The starting design was a 64-residue minibinder of two helices, modelled against an ImpA N-terminal domain-containing protein from Pseudomonas. All structures and binding effects described here were computed, not measured.

Target sequence: MTALLENQVRIGGDPSGLREFALLRNELAKLTHPACPDVDWAQVEQLSLDLFEKNGADLQTTACFALACSHLRGLEGMAQGLEMIDAVCRAGGGVWPPRVSARLDILGWLFGQWQRVLRSLEVPRSALATLASMDKKLEGLARLLVSQRHEPPVMLQALRQQLGGLMQRLARRTQPDGRPPVTSPTPALTPSVPVVIVPIEPSPERTPECLPAGALVRKRTLFWWLLGVGAVIALTCGGWWWV

Starting binder: SREERERIREILTEAMERLSLMIFMLHMEQSASPGDPELREELEEIIEELREFRRVLARIARAL

Folding the sequences together gives this model.
């Protein structure tokens, strides 16, 4: 983030003709792949940087970069990615994609993904300042979108609530001596406890069949595939609806 | 059943995250097909259906 901003990253247009965009799309398709292969976030970051150099910063590529930064460097990377997202959004007209609805979808996706990354991070009390700075920047982004007559993505509000809850929990653990128990003096949190092994829930989340096997890239096949995925999502969440 | 509502809310949030991922990937596919206006239109229709579904889920989650 900093190096790109210091070099004054230009706002880019449509990256779709560049080989790096196709490679980026292929890598990110792993997020929906039935086998759930691991995404190479270092490659996503590098491809995004190459696109910034060749095409300039478009919002779609910037969101991919921001997500990669968070996976590679945790909260610090997320904060860096948010800085770049904010800069691109404030650049005004000419930001690609040209449709506002597409840009809002991209932001919603990113913030949803960041909620997942945050749930997997161990955030120390020392990060309170970073969390507060991120929340303030998200508030500013929401105000920017409203000033432009756009409704902020629902996931922006959800991410802010998550950050707020996290900050509140960390602040409550603040001791008068300004030092949370040096090592959380509950040694029961020390490693090698079998309870640590119990939380294997992440694996099932990675393997949910978002798409039936055999998704083939054709116009009609893509349509049928996406309808099937939508139905599966509805059934997964529809347990409340009828079951 | 405060705990049941919270569990349902979590499920709805995950579903909305997955819908957002699908919508994002459809945008990337739409970007990758500039010479095929018929496909781009079909993708836009699918995106709008997914947006509507996401809005319904958000309304339900808010009502909990």
């Amino acid at each position: 983030m900093t190096a790109l901003l210091e070099n004054q990253v230009r706002i880019g247009g449509d990256p779709s003709g560049l080989r790096e965009f196709a490679l980026l799309r292929n890598e990110l398709a792993k997020l929906t792949h039935p086998a759930c292969p691991d995404v190479d976030w270092a490659q996503v970051e590098q491809l995004s940087l190459d696109l910034f150099e060749k095409n300039g910063a478009d919002l779609q590529t910037t969101a991919c970069f921001a997500l990669a930064c968070s996976h590679l460097r945790g909260l610090e990377g997320m904060a860096q990615g948010l800085e770049m997202i904010d800069a691109v959004c404030r650049a005004g007209g000419g930001v690609w994609p040209p449709r506002v609805s597409a840009r809002l979808d991209i932001l919603g996706w990113l913030f949803g993904q960041w909620q997942r990354v945050l749930r997997s991070l161990e955030v120390p009390r020392s990060a309170l300042a970073t969390l507060a700075s991120m929340d303030k920047k998200l508030e500013g982004l929401a105000r920017l979108l409203v000033s432009q007559r756009h409704e902020p993505p629902v996931m922006l509000q959800a991410l802010r609530q998550q950050l707020g809850g996290l900050m509140q929990r960390l602040a409550r653990r603040t001791q008068p001596d300004g030092r949370p128990p040096v090592t959380s003096p509950t040694p029961a949190l020390t490693p090698s406890v079998p309870v640590v092994i119990v939380p294997i829930e992440p694996s099932p989340e990675r393997t949910p069949e978002c798409l039936p096997a055999g998704a083939l890239v054709r116009k009609r096949t893509l349509f049928w595939w996406l309808l099937g995925v939508g139905a599966v999502i509805a059934l997964t969440c529809g347990g409340w609806w009828w079951v | 059943s405060r705990e049941e509502r919270e569990r349902i809310r979590e499920i709805l949030t995950e579903a909305m995250e997955r819908l957002s991922l699908m919508i994002f990937m459809l945008h990337m596919e739409q970007s990758a097909s500039p010479g095929d206006p018929e496909l781009r239109e079909e993708l836009e229709e699918i995106i709008e259906e997914l947006r509507e579904f996401r809005r319904v889920l958000a309304r339900i989650a808010r009502a909990l």

The binder's first helix lay across a largely helical face of the target. Its Leu21, Phe24, Met25 and Met28 met a surface that included the target's Phe21, Leu28, Gln60, Ile106 and Trp109, while its Glu17 paired with the target's Arg116 and Arg119. From the second helix, Glu44 formed a salt bridge with the target's Arg99, and Arg51 and Arg54 did so with the target's Asp105. Each mutant was made from the running best and compared with it.

## Mutant 1

Leu39→Tyr, in the second helix, left the ranking about level. The leucine had no stable contact, whereas the tyrosine reached the target's Leu222, far along the chain from the main site. The binder's Glu42 gained a salt bridge to the target's Lys219, but its Phe24 lost the target's Leu28. The starting design remained the running best.

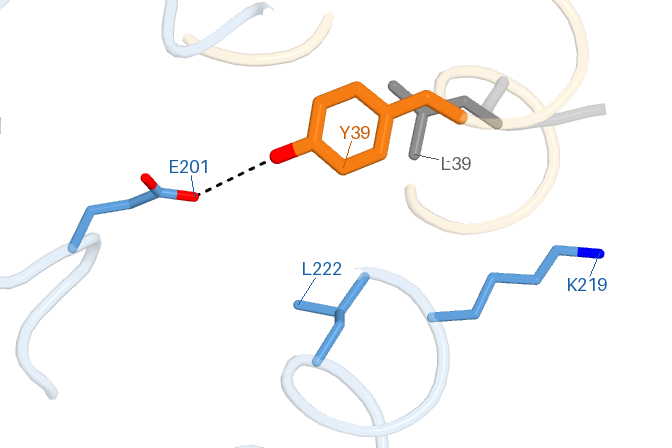
Leu39→Tyr near the target's Glu201, Lys219 and Leu222, with the old side chain in gray, the new one in orange and target residues in blue. In every panel, a dashed line is a polar contact in that particular model; some don't hold up in repeat predictions, and the text doesn't count them.

## Mutant 2

Phe24→Leu with Glu42→Ser gave a poorer predicted binder. In the first helix, the phenylalanine had touched the target's Leu28, Gln60, Cys64, Ile106 and Trp109; leucine let go of Leu28 and Cys64. In the second helix, Glu42 had only grazed the target's Arg220, and serine made no lasting contact. An underfilled pocket seemed the likelier cause, though neither mutation was tested alone.

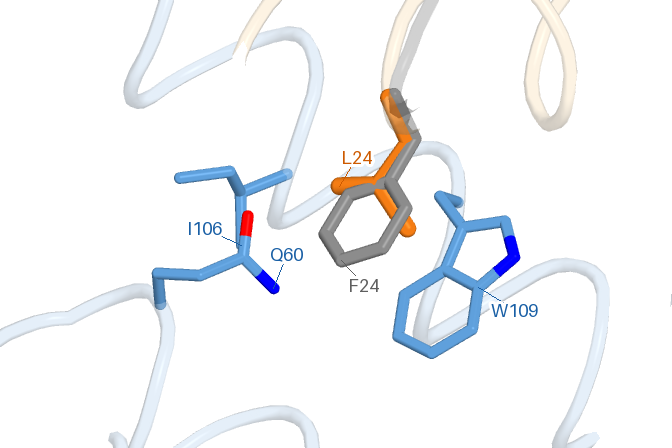
Phe24→Leu by the target's Gln60, Ile106 and Trp109, with the old binder laid onto the new pose.

## Mutant 3

Leu19→Asn and Phe24→Trp, both in the first helix, ranked far lower. Position 19 had no stable contact in either form. Tryptophan kept the target's Leu28, Cys64, Ile106 and Trp109 but lost Gln60, and as the binder moved, its Ser20 parted from the target's Trp109. The larger ring may have fitted badly, and asparagine may also have weakened the helix.

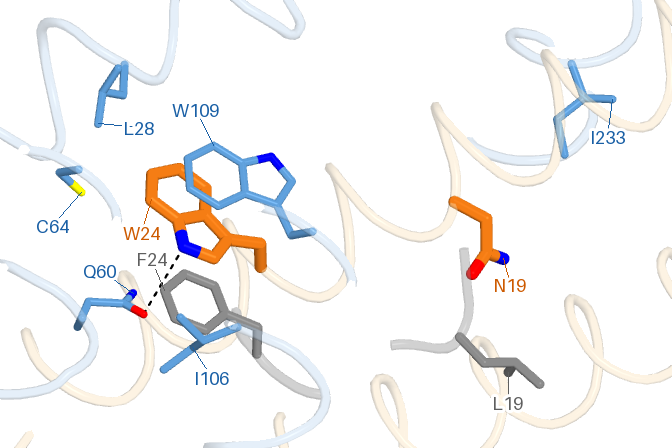
Phe24→Trp and Leu19→Asn, with target residues including Leu28, Gln60, Cys64, Ile106 and Trp109.

## Mutant 4

Glu29→Leu, late in the first helix, was inferior by the score. Glutamate had been in marginal contact with the target's Arg25; leucine held nothing, and the binder shifted. Even a loosely placed negative charge may have been useful beside that arginine.

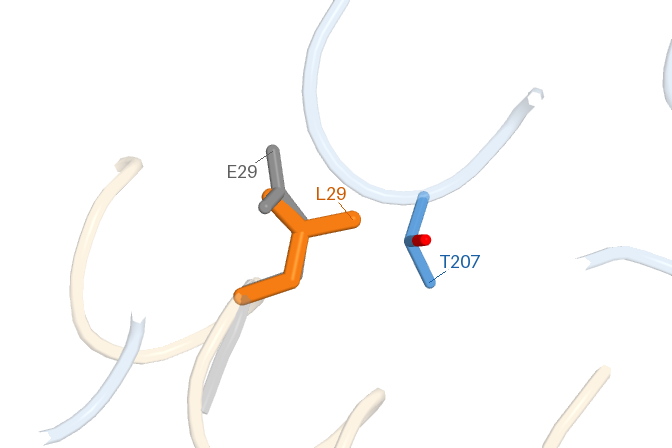
Glu29→Leu with the target's Thr207, the old binder superposed on the new pose.

## Mutant 5

With Ile11→Glu and Glu44→Arg, the binder was predicted to bind more weakly. The first mutation, early in the first helix, removed a contact with the target's Cys237. The second replaced the salt bridge to the target's Arg99 with two positive charges close together. Repulsion was a plausible cause, but could not be separated from the lost contact.

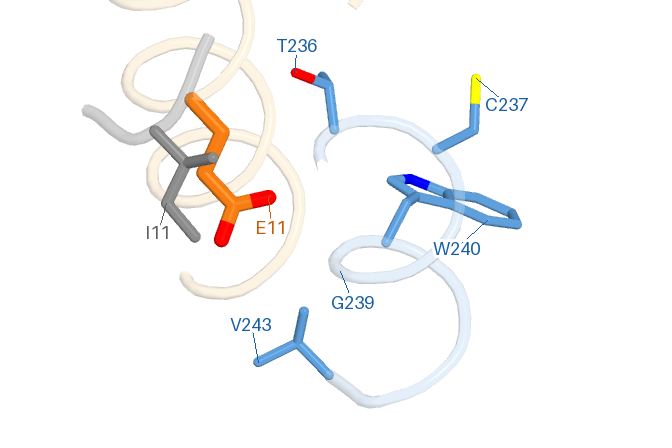
Ile11→Glu near the target's Thr236, Cys237 and Trp240.

## Mutant 6

Glu17→Tyr, Leu19→Met, Ser20→Phe and Glu42→Gln together made no clear difference to the score. Tyr17 traded salt bridges with the target's Arg116 and Arg119 for packing against both and hydrogen bonds to Gln115 and Arg119. Phe20 kept the target's Trp109 and added Gly108 and Met155. Met19 reached the target's Val229, while Gln42 gave up a faint contact with its Arg220. The broader packing brought no net gain, and the mutations were set aside.

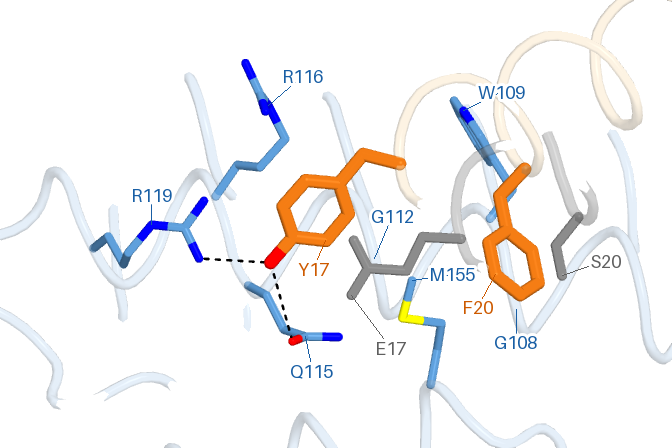
Glu17→Tyr and Ser20→Phe beside the target's Trp109, Gln115, Arg116, Arg119 and Met155.

## Mutant 7

Glu29→Asp with Ser31→Thr, near the end of the first helix, was predicted to bind more tightly. The shorter acid turned a glancing contact with the target's Arg25 into a salt bridge. Serine had hydrogen-bonded to the target's Ser16 through backbone and touched its Phe21 and Trp96. Threonine, with an extra methyl group, lay against all three plus Pro15, and hydrogen-bonded to the target's Gln60 instead. Either mutation could have helped, and both passed into the new running best.

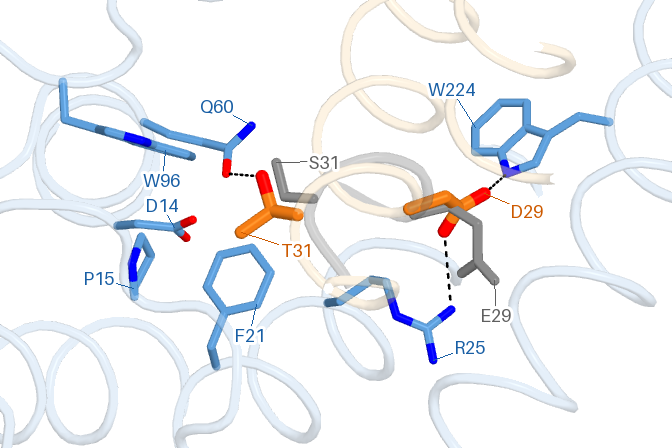
Ser31→Thr and Glu29→Asp among the target's Pro15, Phe21, Arg25, Gln60 and Trp96.

## Mutant 8

Met28→Glu and Leu39→Arg ranked about the same as the running best and were not kept. In the first helix, glutamate retained methionine's contacts with the target's Phe21, Arg25 and Gln60 but lost Leu24, Leu28 and Cys64. Arg39 dropped a faint contact with the target's Val217. The nearby target Arg25 may have made an acid tolerable at position 28, although no salt bridge appeared.

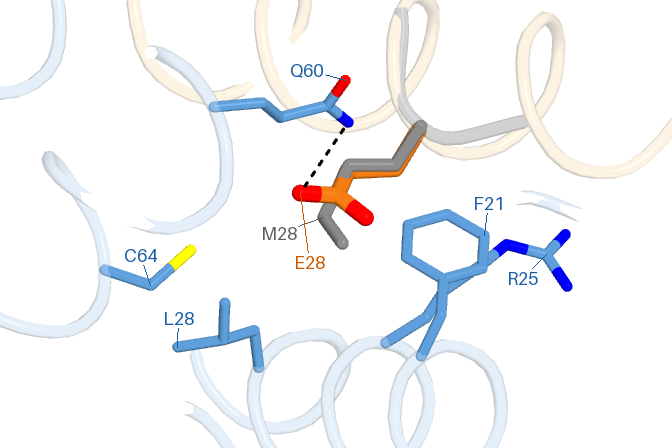
Met28→Glu by the target's Phe21, Arg25, Leu28, Gln60 and Cys64, with the old binder overlaid on the new pose.

## Mutant 9

The pair Phe24→Tyr and Glu49→Met ranked lower. Tyrosine kept the ring's contacts with the target's Gln60, Cys64, Ile106 and Trp109 and added a hydrogen bond to the Gln60 backbone. However, the binder's Met28 lost the target's Cys64, and position 49, in the second helix, lost a slight contact with the target's Trp225. The new bond may not have repaid the cost of placing a hydroxyl in a mostly nonpolar pocket.

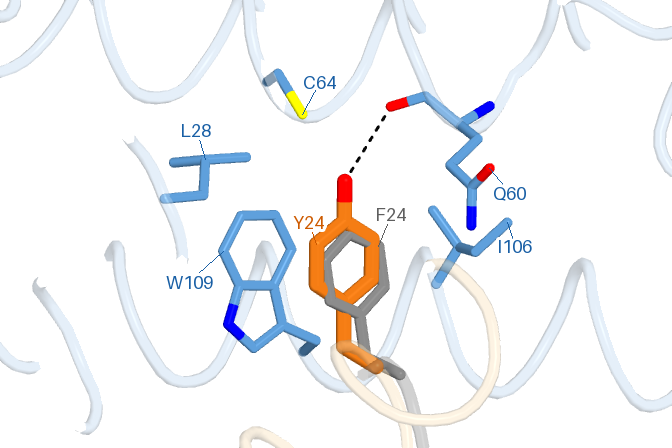
Phe24→Tyr among the target's Leu28, Gln60, Cys64, Ile106 and Trp109.

## Mutant 10

Phe24→Met, Thr31→Ser, Ile46→Tyr and Arg51→Lys produced a much poorer predicted binder. Met24 lost the target's Cys64, and Ser31 lost its Pro15 and Trp96. In the second helix, Tyr46 gave up packing against the target's Trp225, while Lys51 kept the salt bridge to the target's Asp105 but not the hydrogen bond to Ser101. With several sites thinned at once, no single mutation could be blamed.

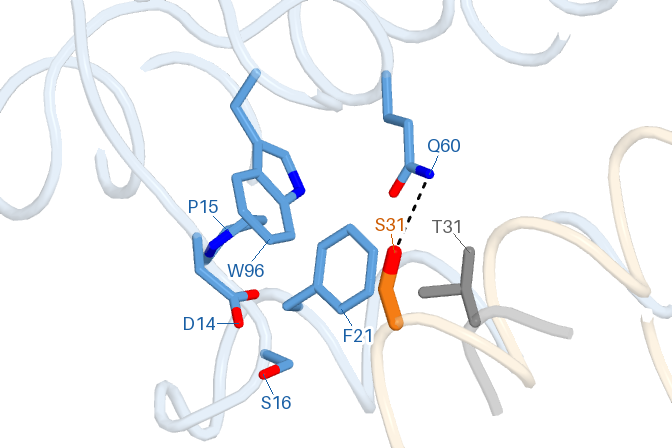
Thr31→Ser near the target's Pro15, Ser16, Phe21, Gln60 and Trp96.

## Mutant 11

Ser20→Asn, in the middle of the first helix, was superior by the score. Both side chains rested against the target's Trp109, but the binder settled differently and its Glu17 regained packing against the target's Arg116. The somewhat larger amide may have seated the helix better, although the contacts did not fully explain the gain. This mutant became the running best.

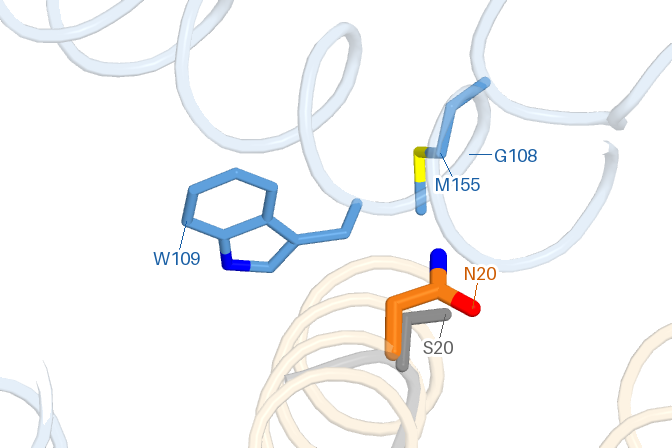
Ser20→Asn beside the target's Gly108, Trp109 and Met155.

## Mutant 12

Met25→Leu, in the first helix, was predicted to bind more weakly. Leucine kept the target's Leu28 and Ala29 and added Arg25. As the binder shifted, its Phe24 exchanged the target's Gln60 for Leu28, and its His27 gained a backbone hydrogen bond with that Gln60. Contacts alone did not account for the drop; flexible, unbranched methionine may simply have fitted more easily.

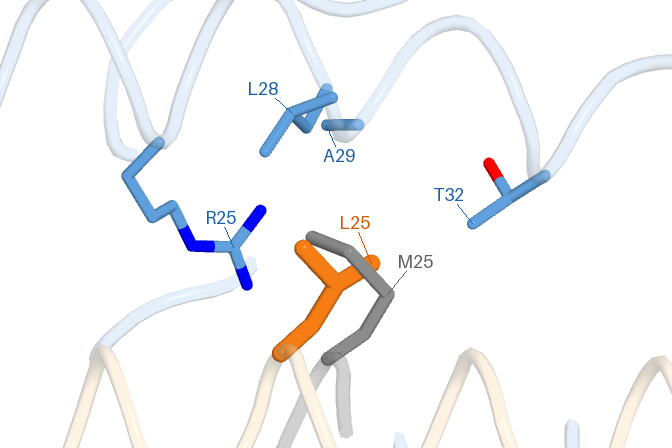
Met25→Leu against the target's Arg25, Leu28, Ala29 and Thr32.

## Mutant 13

Glu10→Gln, Leu21→Ile, Met28→Gly and Glu44→Arg were far inferior by the score. Position 10 had no stable contact before or after. Ile21 kept the target's Trp109 but swapped Leu31 and Thr32 for Gln113. Glycine at 28 erased nearly all of methionine's packing, and Arg44 lost the salt bridge to the target's Arg99. The binder's Thr31 also lost its hydrogen bond to the target's Gln60. The emptied space and the charge reversal were the likeliest causes.

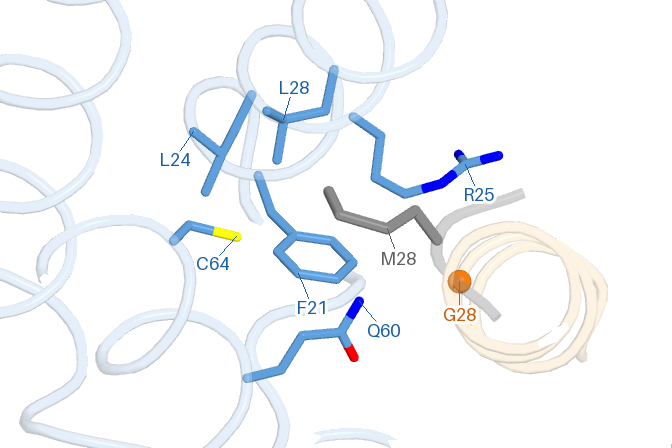
Met28→Gly by the target's Phe21, Leu24, Arg25, Leu28, Gln60 and Cys64.

## Mutant 14

Thr13→Asn, Glu17→Ile, Ala32→Gly and Glu52→Gly gave a better predicted binder. Threonine had just brushed the target's Met155, whereas Asn13 hydrogen-bonded to its Gln115. Ile17 gave up the salt bridges to the target's Arg116 and Arg119 and lay against Gly112, Gln115 and Arg116. The binder's Glu14 picked up the target's Arg119, and its Met16 met the target's Val154 and Met155. Position 32 still only skimmed the target's Phe21, and position 52 stayed out of contact.

This stretch of the first helix seemed to have gained nonpolar packing while keeping its charge pairing through Glu14. No mutation could be credited alone, and all four were carried forward.

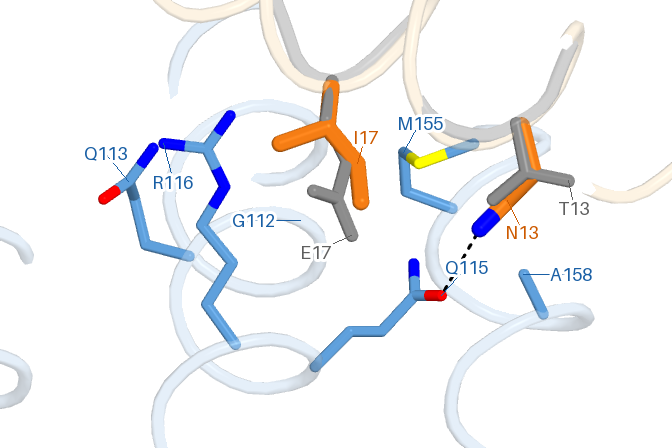
Glu17→Ile and Thr13→Asn near the target's Gly112, Gln115, Arg116 and Met155, with the old binder laid onto the new pose.

## Mutant 15

Met28→Ile with Ile60→Met left predicted binding essentially unchanged. Ile28 held the target's Phe21, Arg25 and Gln60 and exchanged Leu24 for Leu28, suggesting that side chains of different shapes could fill this space. The binder's position 60, late in the second helix, made no stable contact either way. The running best stood.

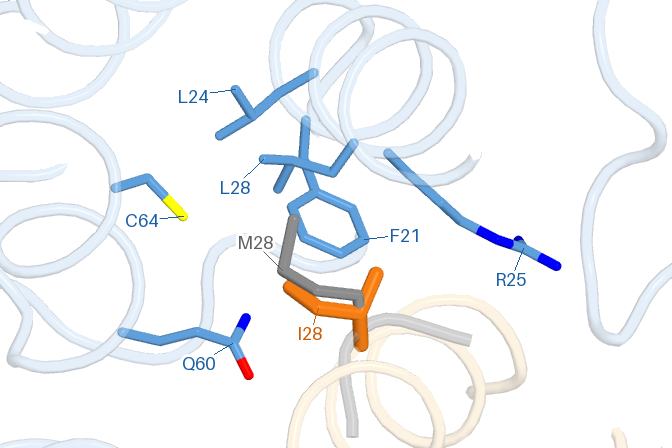
Met28→Ile among the target's Phe21, Leu24, Arg25, Leu28, Gln60 and Cys64.

## Mutant 16

Glu4→Asp, Arg18→Lys, Ile46→Leu and Ala58→Ile were on a par with the running best by the score. Positions 4 and 46 stayed out of contact, and Lys18 kept a positive charge near the target's Arg116. In the second helix, Ile58 firmed up a faint contact with the target's Val154, and Arg62 gained a salt bridge to the target's Glu151. These peripheral additions gave no net benefit and were not retained.

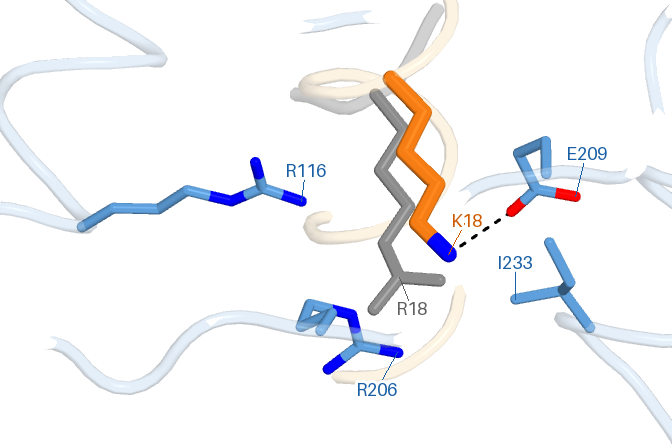
Arg18→Lys with the target's Arg116, Arg206, Glu209 and Ile233.

## Mutant 17

Ile60→Val ranked level with the running best, which stayed in place. Neither side chain made a stable contact with the target, so trimming one carbon presumably mattered little.

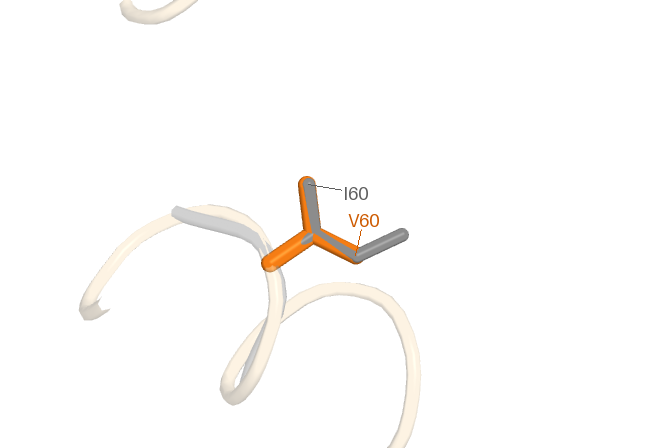
Ile60→Val, with the old binder laid onto the new pose and no target residue near enough to draw.

## Mutant 18

Arg18→Trp and Leu21→Ile, in the first helix, made neither a better nor a poorer predicted binder. Tryptophan removed the like charge near the target's Arg116 but only grazed its Leu31. Ile21 again kept the target's Trp109 and traded Leu31 and Thr32 for Gln113. The effects were either small or offsetting, and neither mutation was kept.

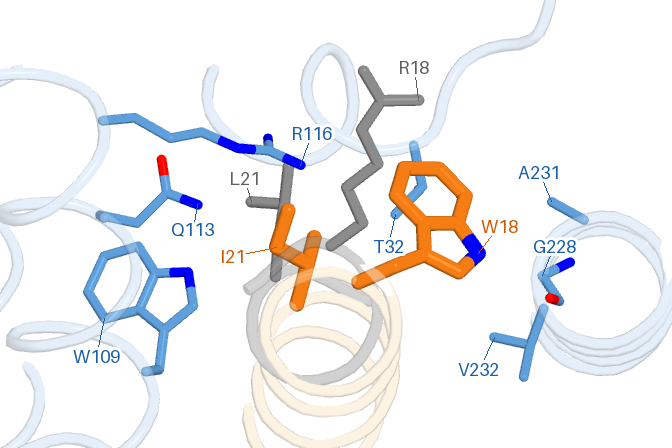
Leu21→Ile and Arg18→Trp near the target's Thr32, Trp109, Gln113 and Arg116.

## The final design

Mutant 14 was the overall best, ranking far higher than the start, with a confidently predicted interface. It carried Thr13→Asn, Glu17→Ile, Ser20→Asn, Glu29→Asp, Ser31→Thr, Ala32→Gly and Glu52→Gly.

Final binder: SREERERIREILNEAMIRLNLMIFMLHMDQTGSPGDPELREELEEIIEELRGFRRVLARIARAL

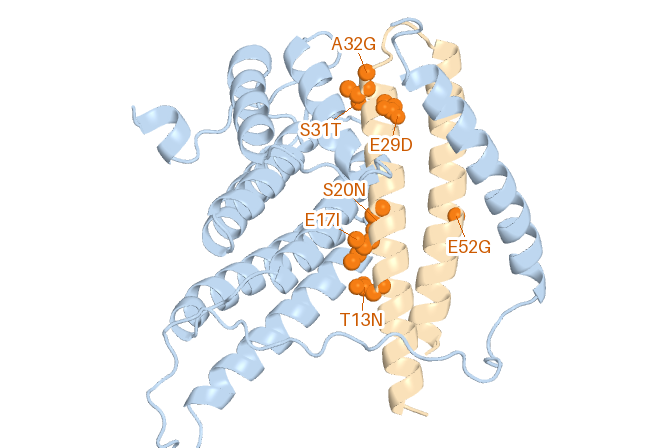
The whole final complex, with the target in pale blue, the binder in pale orange and side chains that differ from the start as orange spheres.

## What the predictions favored

The predictions favored a nonpolar core on the binder's first helix. Phe24 sat among the target's Gln60, Cys64, Ile106 and Trp109, and every mutant that replaced it ranked lower, though always with other mutations present. Position 25 preferred methionine to leucine. Position 21 accepted leucine or isoleucine against the target's Trp109. Position 28 appeared to need a side chain of some size, with methionine, isoleucine and glutamate all tolerated.

Around that core, the favored residues were Asn20 against the target's Trp109 and Thr31 by its Phe21, Trp96 and Gln60. An acid suited position 29, although the Asp29 salt bridge was not among the final contacts. Earlier in the helix, the best design combined Asn13 at the target's Gln115, nonpolar Met16 and Ile17, and Glu14 between the target's Arg116 and Arg119. Complementary polar groups completed the interface, with Glu44 facing the target's Arg99, and His27, Arg51 and Arg54 around its Asp105.

The predictions argued against replacing Phe24, putting leucine at 25 or 29, stripping position 28 to glycine, or placing a positive charge at 44, the last two seen only in combined mutants. Extra peripheral contacts from positions 39 and 58 brought no predicted gain.